Engineer: The site on all-trans retinoic acid-induced differentiation factor mixes exposed hydrophobic side chains with polar and charged ones, so a nanobody must cover the greasy parts without leaving buried polar groups unpaired.

The target sequence is MCKTTRTDLSFIFFLLIFLYSWFPVTQGSVQKVCSQCGGGLRNSSAVGELCKFNSSFVLEGRCCLQRHGEQELIVGLDLWNCSLTQVDEYLDQAFTAVIIDLSDNPVTNMSESAFQGFISLQYLALPRLLECPGGNRSWEHVDIFKSERICKGQKDACNATGDMSWLCPENSLCQPDGPGMFQCACASSYYGYKCLKEGAFPMLEFFGILGPLTVLTSALLWLSQRRKAKSS

The starting nanobody is EVQLQESGGGLVQAGGSLRLSCAASGRTSRILIMGWFRQAPGKEREFVAEIRRALGITYYADSVKGRFTISRDNAKNTVYLQMNSLKPEDTAVYYCAALYAGSTVETYWGQGTQVTVSS

Co-folded model of the target and the binder:
């Protein structure tokens, strides 16, 4: 019965195709956000001044990059005047940025989570119609000019005055996760799903469903093999 | 609209330690990054260390990594550079710098403080 060998080979090919799709996208998409827009920076741009500040920063197109060994981190992203109507798809590549300029673009809305994970962001220039992510309360200064809104000095959402114990459940610690955003991580003596919510992983429900499904699938495959053997 | 005042420079023997201070005044809440640079006679000014306002993230030049430590006291609006295991090659004028986000983003510099390391 050679069907099992053919099935295993197909599964291996499927897995390899899935892995190749995942790897090329991850590696090949590095710095795509830097090439969304042609041209260079304008004189006296915020990203340009950032890139002059530290000699280890390298300006490549619309990005200011920090080289750290083999890794390149985006510390500045300048998409000023790029006729962009949407920037969400590649924006997450710049989650390490200190300065981002999205002003003078026809963007009319942006996801509330577009800046999730942007914990280093300290200067964000937006079209005037867009609100600062996390609201003005998440920023030390919000300056409004004729056509742009500039959000300066991202506050630590975990270090807000008041009762921080309300933000995270017992046995967890607050960690910043971008403007106005946080996540709760297990304290050092705790782990797993339980520290974020009320209880342990629903082992009974998960394995109660997965177990019978696995047994059923195995039985159907075994019966299919017996029927093929009987008919041959 | 920020002013930077360095202090703590001086003469020290090789292998010794020195701590530089940079006090910022004015609209200090608009500072994005503070850092230390140095310029030896006849050489270009070079980066030494920086500390970012967000989360206190620090970076160092390779030549000082492991010997120098940058830190910040937000209550005093002051950045420190602890220099340990000093070498004669560390002799330079040390400058404090701030990347400031006013109506434009621009860099402000202190007047500099001399550090001399004798052998």
């Amino acid at each position: 019965m050679c069907k099992t060998t053919r099935t295993d080979l197909s599964f291996i090919f499927f897995l390899l195709i899935f892995l190749y799709s995942w790897f090329p996208v991850t590696q090949g998409s590095v710095q795509k956000v830097c090439s969304q827009c042609g041209g260079g920076l304008r004189n006296s741009s915020a990203v340009g001044e950032l890139c002059k500040f530290n000699s280890s920063f390298v300006l490549e197109g619309r990005c200011c990059l920090q080289r750290h060994g083999e890794q390149e981190l985006i510390v500045g992203l300048d998409l000023w005047n790029c006729s962009l109507t949407q920037v969400d798809e590649y924006l997450d590549q710049a989650f390490t940025a200190v300065i981002i300029d999205l002003s003078d673009n026809p963007v009319t809305n942006m996801s509330e989570s577009a800046f999730q994970g942007f914990i280093s962001l300290q200067y964000l220039a937006l079209p005037r119609l867009l609100e600062c992510p996390g609201g003005n309360r998440s920023w030390e200064h919000v300056d409004i000019f004729k056509s742009e809104r500039i959000c300066k000095g991202q506050k630590d959402a975990c270090n807000a005055t008041g009762d921080m114990s309300w933000l995270c459940p017992e046995n967890s610690l607050c960690q910043p996760d971008g403007p106005g955003m946080f996540q709760c991580a297990c304290a050092s003596s705790y782990y797993g799903y339980k520290c974020l919510k009320e209880g342990a992983f629903p082992m009974l429900e998960f394995f109660g469903i997965l177990g019978p499904l696995t047994v059923l699938t195995s039985a159907l495959l075994w019966l299919s093999q017996r029927r093929k053997a009987k008919s041959s | 609209e920020v002013q930077l005042q360095e202090s703590g420079g001086g003469l020290v023997q090789a292998g010794g330690s020195l701590r530089l201070s940079c006090a910022a005044s004015g609209r200090t809440s608009r500072i994005l990054i503070m850092g230390w640079f140095r310029q030896a006679p006849g050489k270009e000014r070079e980066f030494v260390a920086e500390i970012r306002r967000a989360l206190g993230i620090t970076y160092y030049a390779d030549s000082v990594k492991g010997r120098f430590t940058i830190s910040r006291d937000n209550a005093k609006n002051t950045v420190y550079l602890q220099m340990n295991s000093l070498k004669p090659e560390d002799t330079a004028v040390y400058y404090c710098a701030a990347l400031y986000a006013g109506s434009t983003v621009e860099t402000y510099w202190g007047q500099g403080t001399q550090v001399t390391v004798s052998s």

Analyst: The structures and outcomes here are all computed, not measured. Numbering runs sequentially along each chain, not by an antibody scheme. Each variant is built on and compared with the reference, the best design so far.

Engineer: What does V105S in CDR3 do?

Analyst: It is predicted to be severely damaging. Valine rests against target A46, E49 and Y123, whereas the serine variant has no reliable binding pose. A small hydroxyl group may be a poor replacement for nonpolar packing here.

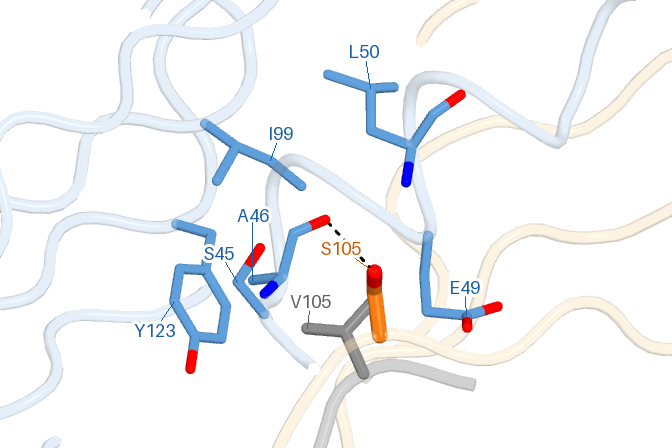
V105S, with the old side chain gray, the new one orange, and target residues including A46, E49 and Y123 blue. Dashes in these pictures mark polar contacts in a single prediction; the discussion ignores those that don't recur across predictions.

Engineer: And L32P in CDR1?

Analyst: The variant is less likely to bind, by the model. Leucine meets target I99, Q122 and Y123; proline keeps Q122 but trades the others for V98. Binder R30 also loses its salt bridge to target D143, suggesting that proline reshapes the loop.

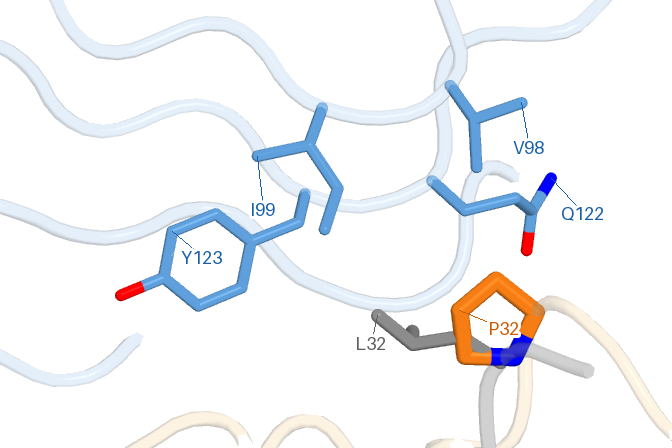
L32P beside target V98, I99, Q122 and Y123.

Engineer: What about A54S, L55G and I57S in CDR2, with V105A?

Analyst: Together they are predicted to be very damaging. S54 hydrogen-bonds to target Q122, but G55 gives up leucine's contacts with target I119 and P176, and A105 reaches only target A46. Lost hydrophobic surface is a plausible cause, though no substitution is isolated.

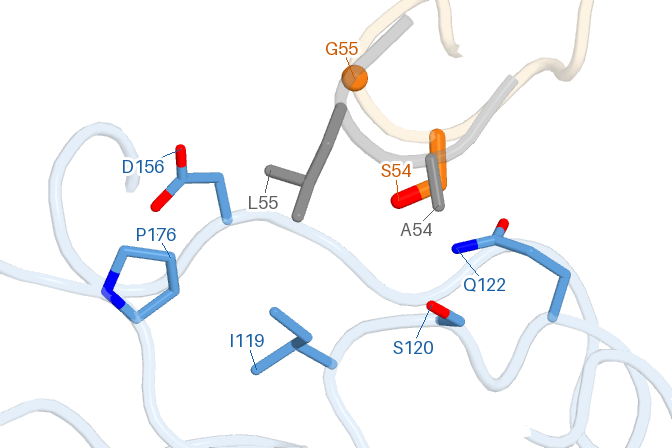
A54S and L55G near target I119, Q122 and P176.

Engineer: How do E50L, L55A, I57Y and G102A fare?

Analyst: Binding becomes far less likely, by the model. The reference has hydrogen bonds from E50 to target N54 and from the G102 backbone to target K152. The variant cannot be placed with confidence, so the cause stays unclear.

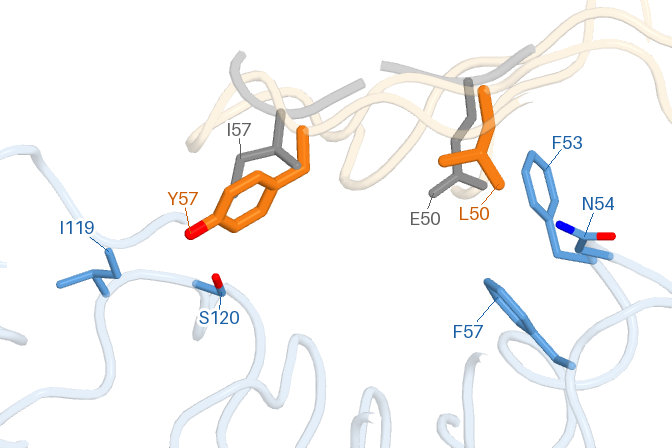
E50L and I57Y near target N54, F57 and S120.

Engineer: And G102L alone, in CDR3?

Analyst: It is predicted to be strongly damaging. The backbone hydrogen bond to target K152 survives, and binder S103 gains contact with target F145, so the contacts don't explain it. The loop may need glycine's flexibility or small size.

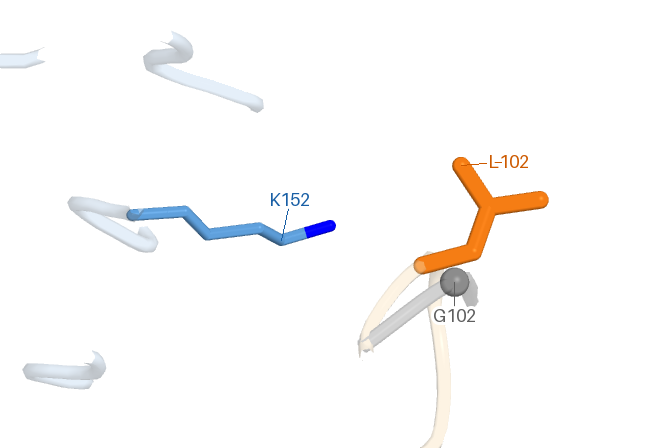
G102L beside target K152.

Engineer: What happens with E50R, Y59W and E106N?

Analyst: By the model, this variant is much less likely to bind. Originally E50 bonds to target N54, Y59 lies against target Q66, and E106 grazes target E49. No dependable pose remains; charge reversal or added bulk could be responsible.

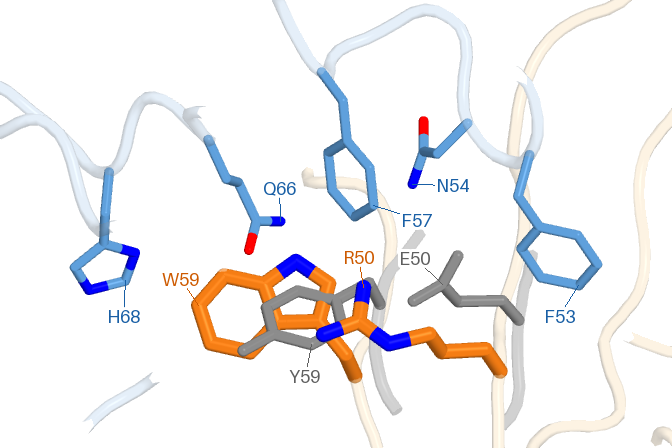
E50R and Y59W near target N54, Q66 and H68.

Engineer: What of A54S, I57S, Y100W and S103P?

Analyst: That set is predicted to be highly damaging. S54 gains a hydrogen bond to the backbone of target I119, while binder E50 loses its bond to target N54. Positions 100 and 103 make no steady contact before or after, so any effect from them is probably indirect.

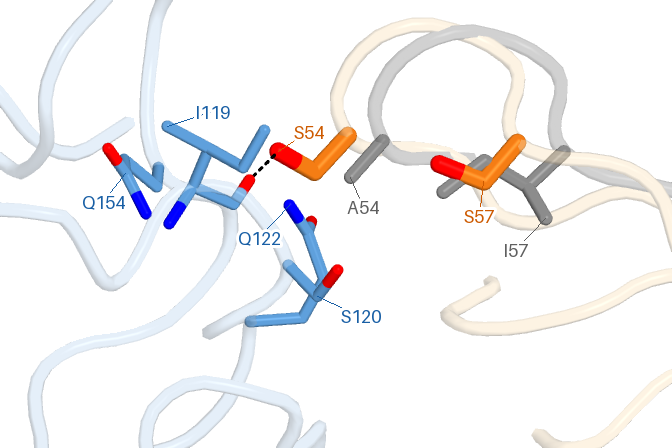
A54S and I57S near target I119, S120 and Q122.

Engineer: And R30N, A97S, L99Y and V105H?

Analyst: The model makes binding far less likely. In the reference, A97 and L99 cover target F53, and V105 sits along the same helical stretch. The variant has no convincing pose, perhaps because all three become larger and more polar; R30's salt-bridging charge goes too.

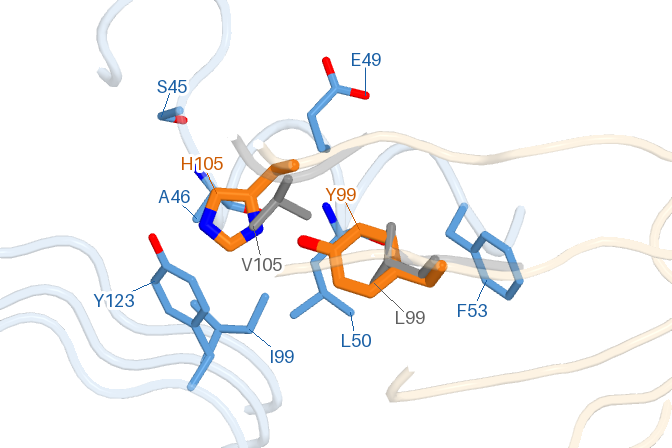
L99Y and V105H laid onto the reference pose, near target L50, F53 and Y123.

Engineer: What does R53W do in CDR2?

Analyst: It is predicted to be tolerated, with little change. Arginine's salt bridge to target E140 disappears, as does that between binder R30 and target D143, and tryptophan finds no steady partner. Those charge pairs seem to contribute little.

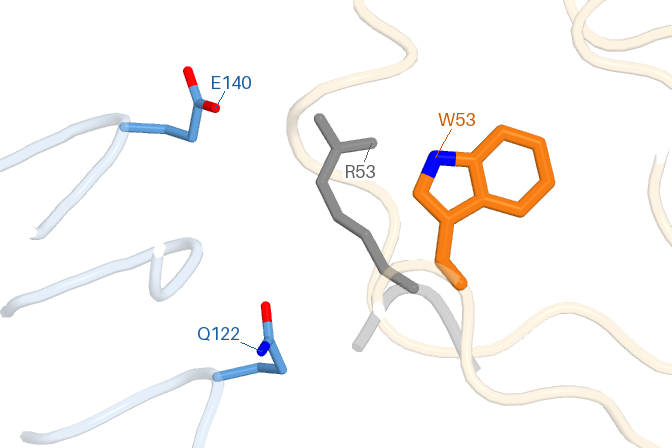
R53W near target Q122 and E140.

Engineer: How about R30L, M34T, R52Y and S103P?

Analyst: The combination is predicted to be advantageous and becomes the reference. Where R52 met only target V98, tyrosine also reaches target F57 and V75 and hydrogen-bonds to Q66, suiting a ring with a polar tip. L30 gives up the salt bridge but lies against target K152, which arginine may have repelled. T34 and P103 only brush the target. The credit cannot be divided among the four.

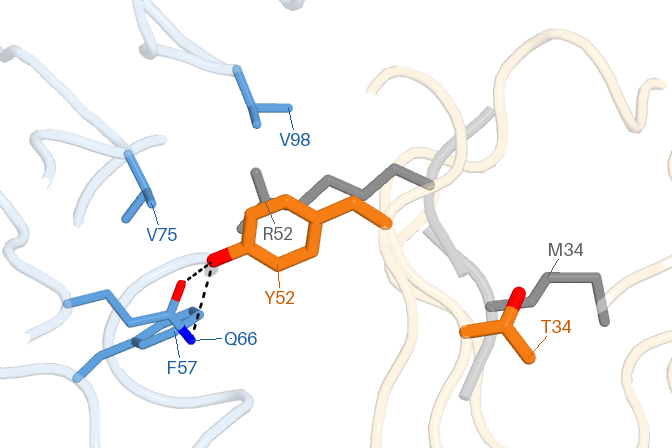
R52Y and M34T with target F57, Q66, V75 and V98.

Engineer: What follows from A54L, A98M, V105N and T107I?

Analyst: They are predicted to be severely damaging. The reference has A54 against target S120, V105 against target A46, E49, I99 and Y123, and T107 against target F53. No trustworthy pose remains. A polar residue at 105 echoes V105S, although the other substitutions may contribute.

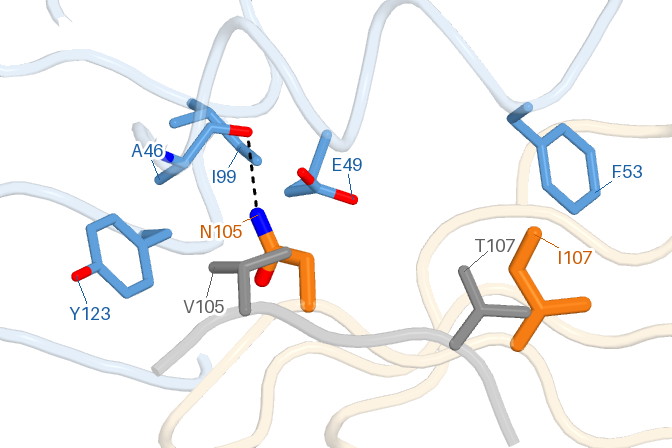
V105N and T107I near target A46, F53 and Y123.

Engineer: And L32K, G35L and L99E?

Analyst: This variant is much less likely to bind, by the model. L32 had covered target V98 and I99, and L99 target L50 and F53; now the pose is uncertain. Burying charges on those hydrophobic patches is probably costly, and L35 may add crowding.

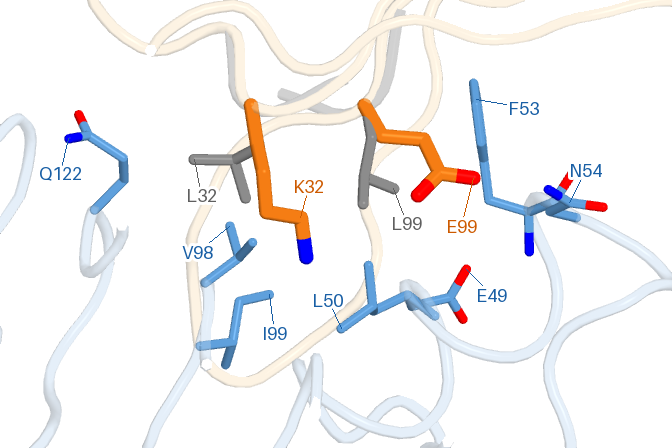
L32K and L99E laid onto the reference pose, near target L50, F53, V98 and I99.

Engineer: What about A98R in CDR3?

Analyst: Binding is more likely, by the model, and this becomes the reference. Either side chain only skims target F53, while binder R53 gains contact with target Q122. The contacts offer no clear explanation.

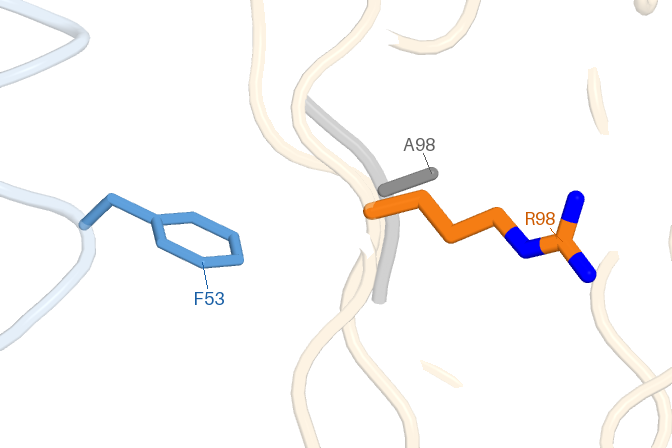
A98R beside target F53.

Engineer: How do S29F, L30R, Y52K and V105A compare?

Analyst: They are predicted to be tolerated, with no net gain, so the reference stays. F29 gains target E140 and H141, while R30 loses leucine's packing against target K152 and G153. K52 keeps the hydrogen bond to target Q66 but loses V98, and A105 retains only target A46. Gains may offset losses, so valine at 105 is not indispensable in this setting.

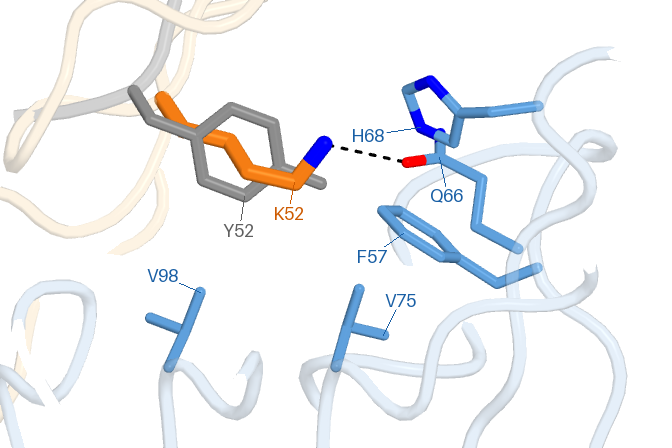
Y52K among target F57, Q66 and V98.

Engineer: And I57P, R98A and L99T?

Analyst: The set is predicted to be advantageous and is carried forward. I57 hardly reached target S120, whereas proline sits against target H68. T99 keeps leucine's contacts with target L50 and F53, and binder I33 gains that same L50. This comes despite undoing A98R and losing the bonds from Y52 to target Q66 and R53 to target E140. Better overall packing may explain it, but no single substitution is isolated.

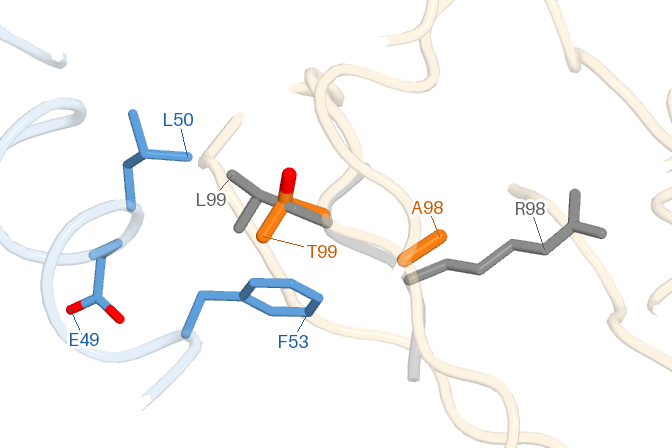
L99T and R98A near target E49, L50 and F53.

Engineer: What does T107V in CDR3 do?

Analyst: It is predicted to be tolerated, leaving the reference unchanged. Both similarly shaped side chains lie against target F53, suggesting that the hydroxyl is dispensable.

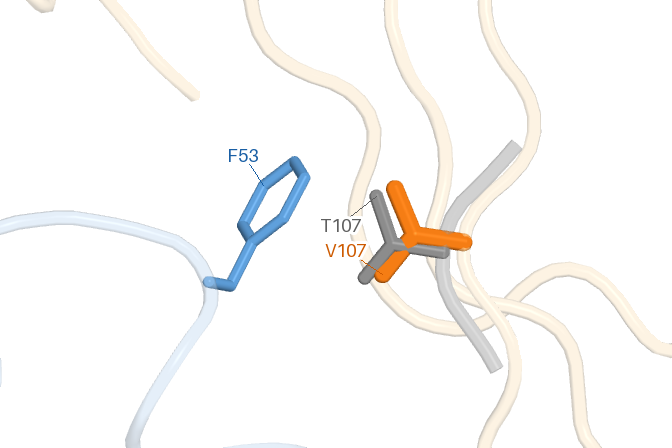
T107V beside target F53.

Engineer: Which design comes out best overall?

Analyst: The one carrying R30L, M34T, R52Y, I57P, L99T and S103P. By the model it is far more likely to bind than the start, and its interface is predicted with confidence.

Its sequence is EVQLQESGGGLVQAGGSLRLSCAASGRTSLILITGWFRQAPGKEREFVAEIYRALGPTYYADSVKGRFTISRDNAKNTVYLQMNSLKPEDTAVYYCAATYAGPTVETYWGQGTQVTVSS

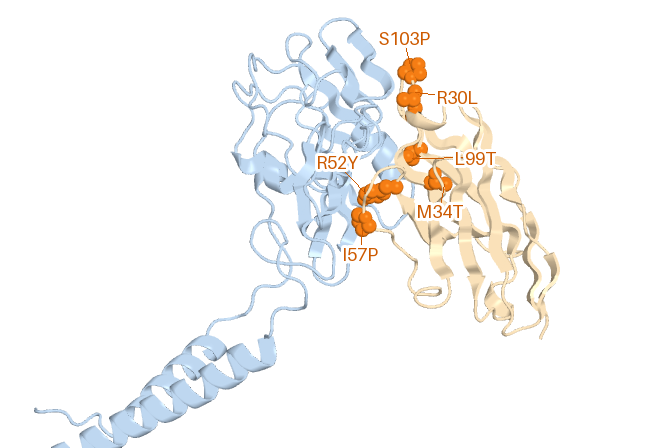
The whole final complex, with the target pale blue, the binder pale orange and side chains that differ from the start as orange spheres.

Engineer: So what does this target want from a binder?

Analyst: The predictions favor uncharged packing around target F53, supplied by binder I33, F37, A97, T99 and threonine or valine at 107. They favor leucine at 32 against target V98 and I99, and a compact nonpolar residue at 105 against target A46. Binder L30, Y52 and P57 add packing, though their support comes from combined substitutions. The best design also keeps L55 against target I119 and P176, E50 bonded to target N54 and Q66, and glycine at 102 beside target K152.

They disfavor proline at 32, serine at 105 and leucine at 102. Less certainly, they argue against charges at 32 and 99, other polar residues at 105, trimming L55 or replacing E50. The salt bridges to target E140 and D143 appear expendable, so covering the hydrophobic patches takes priority.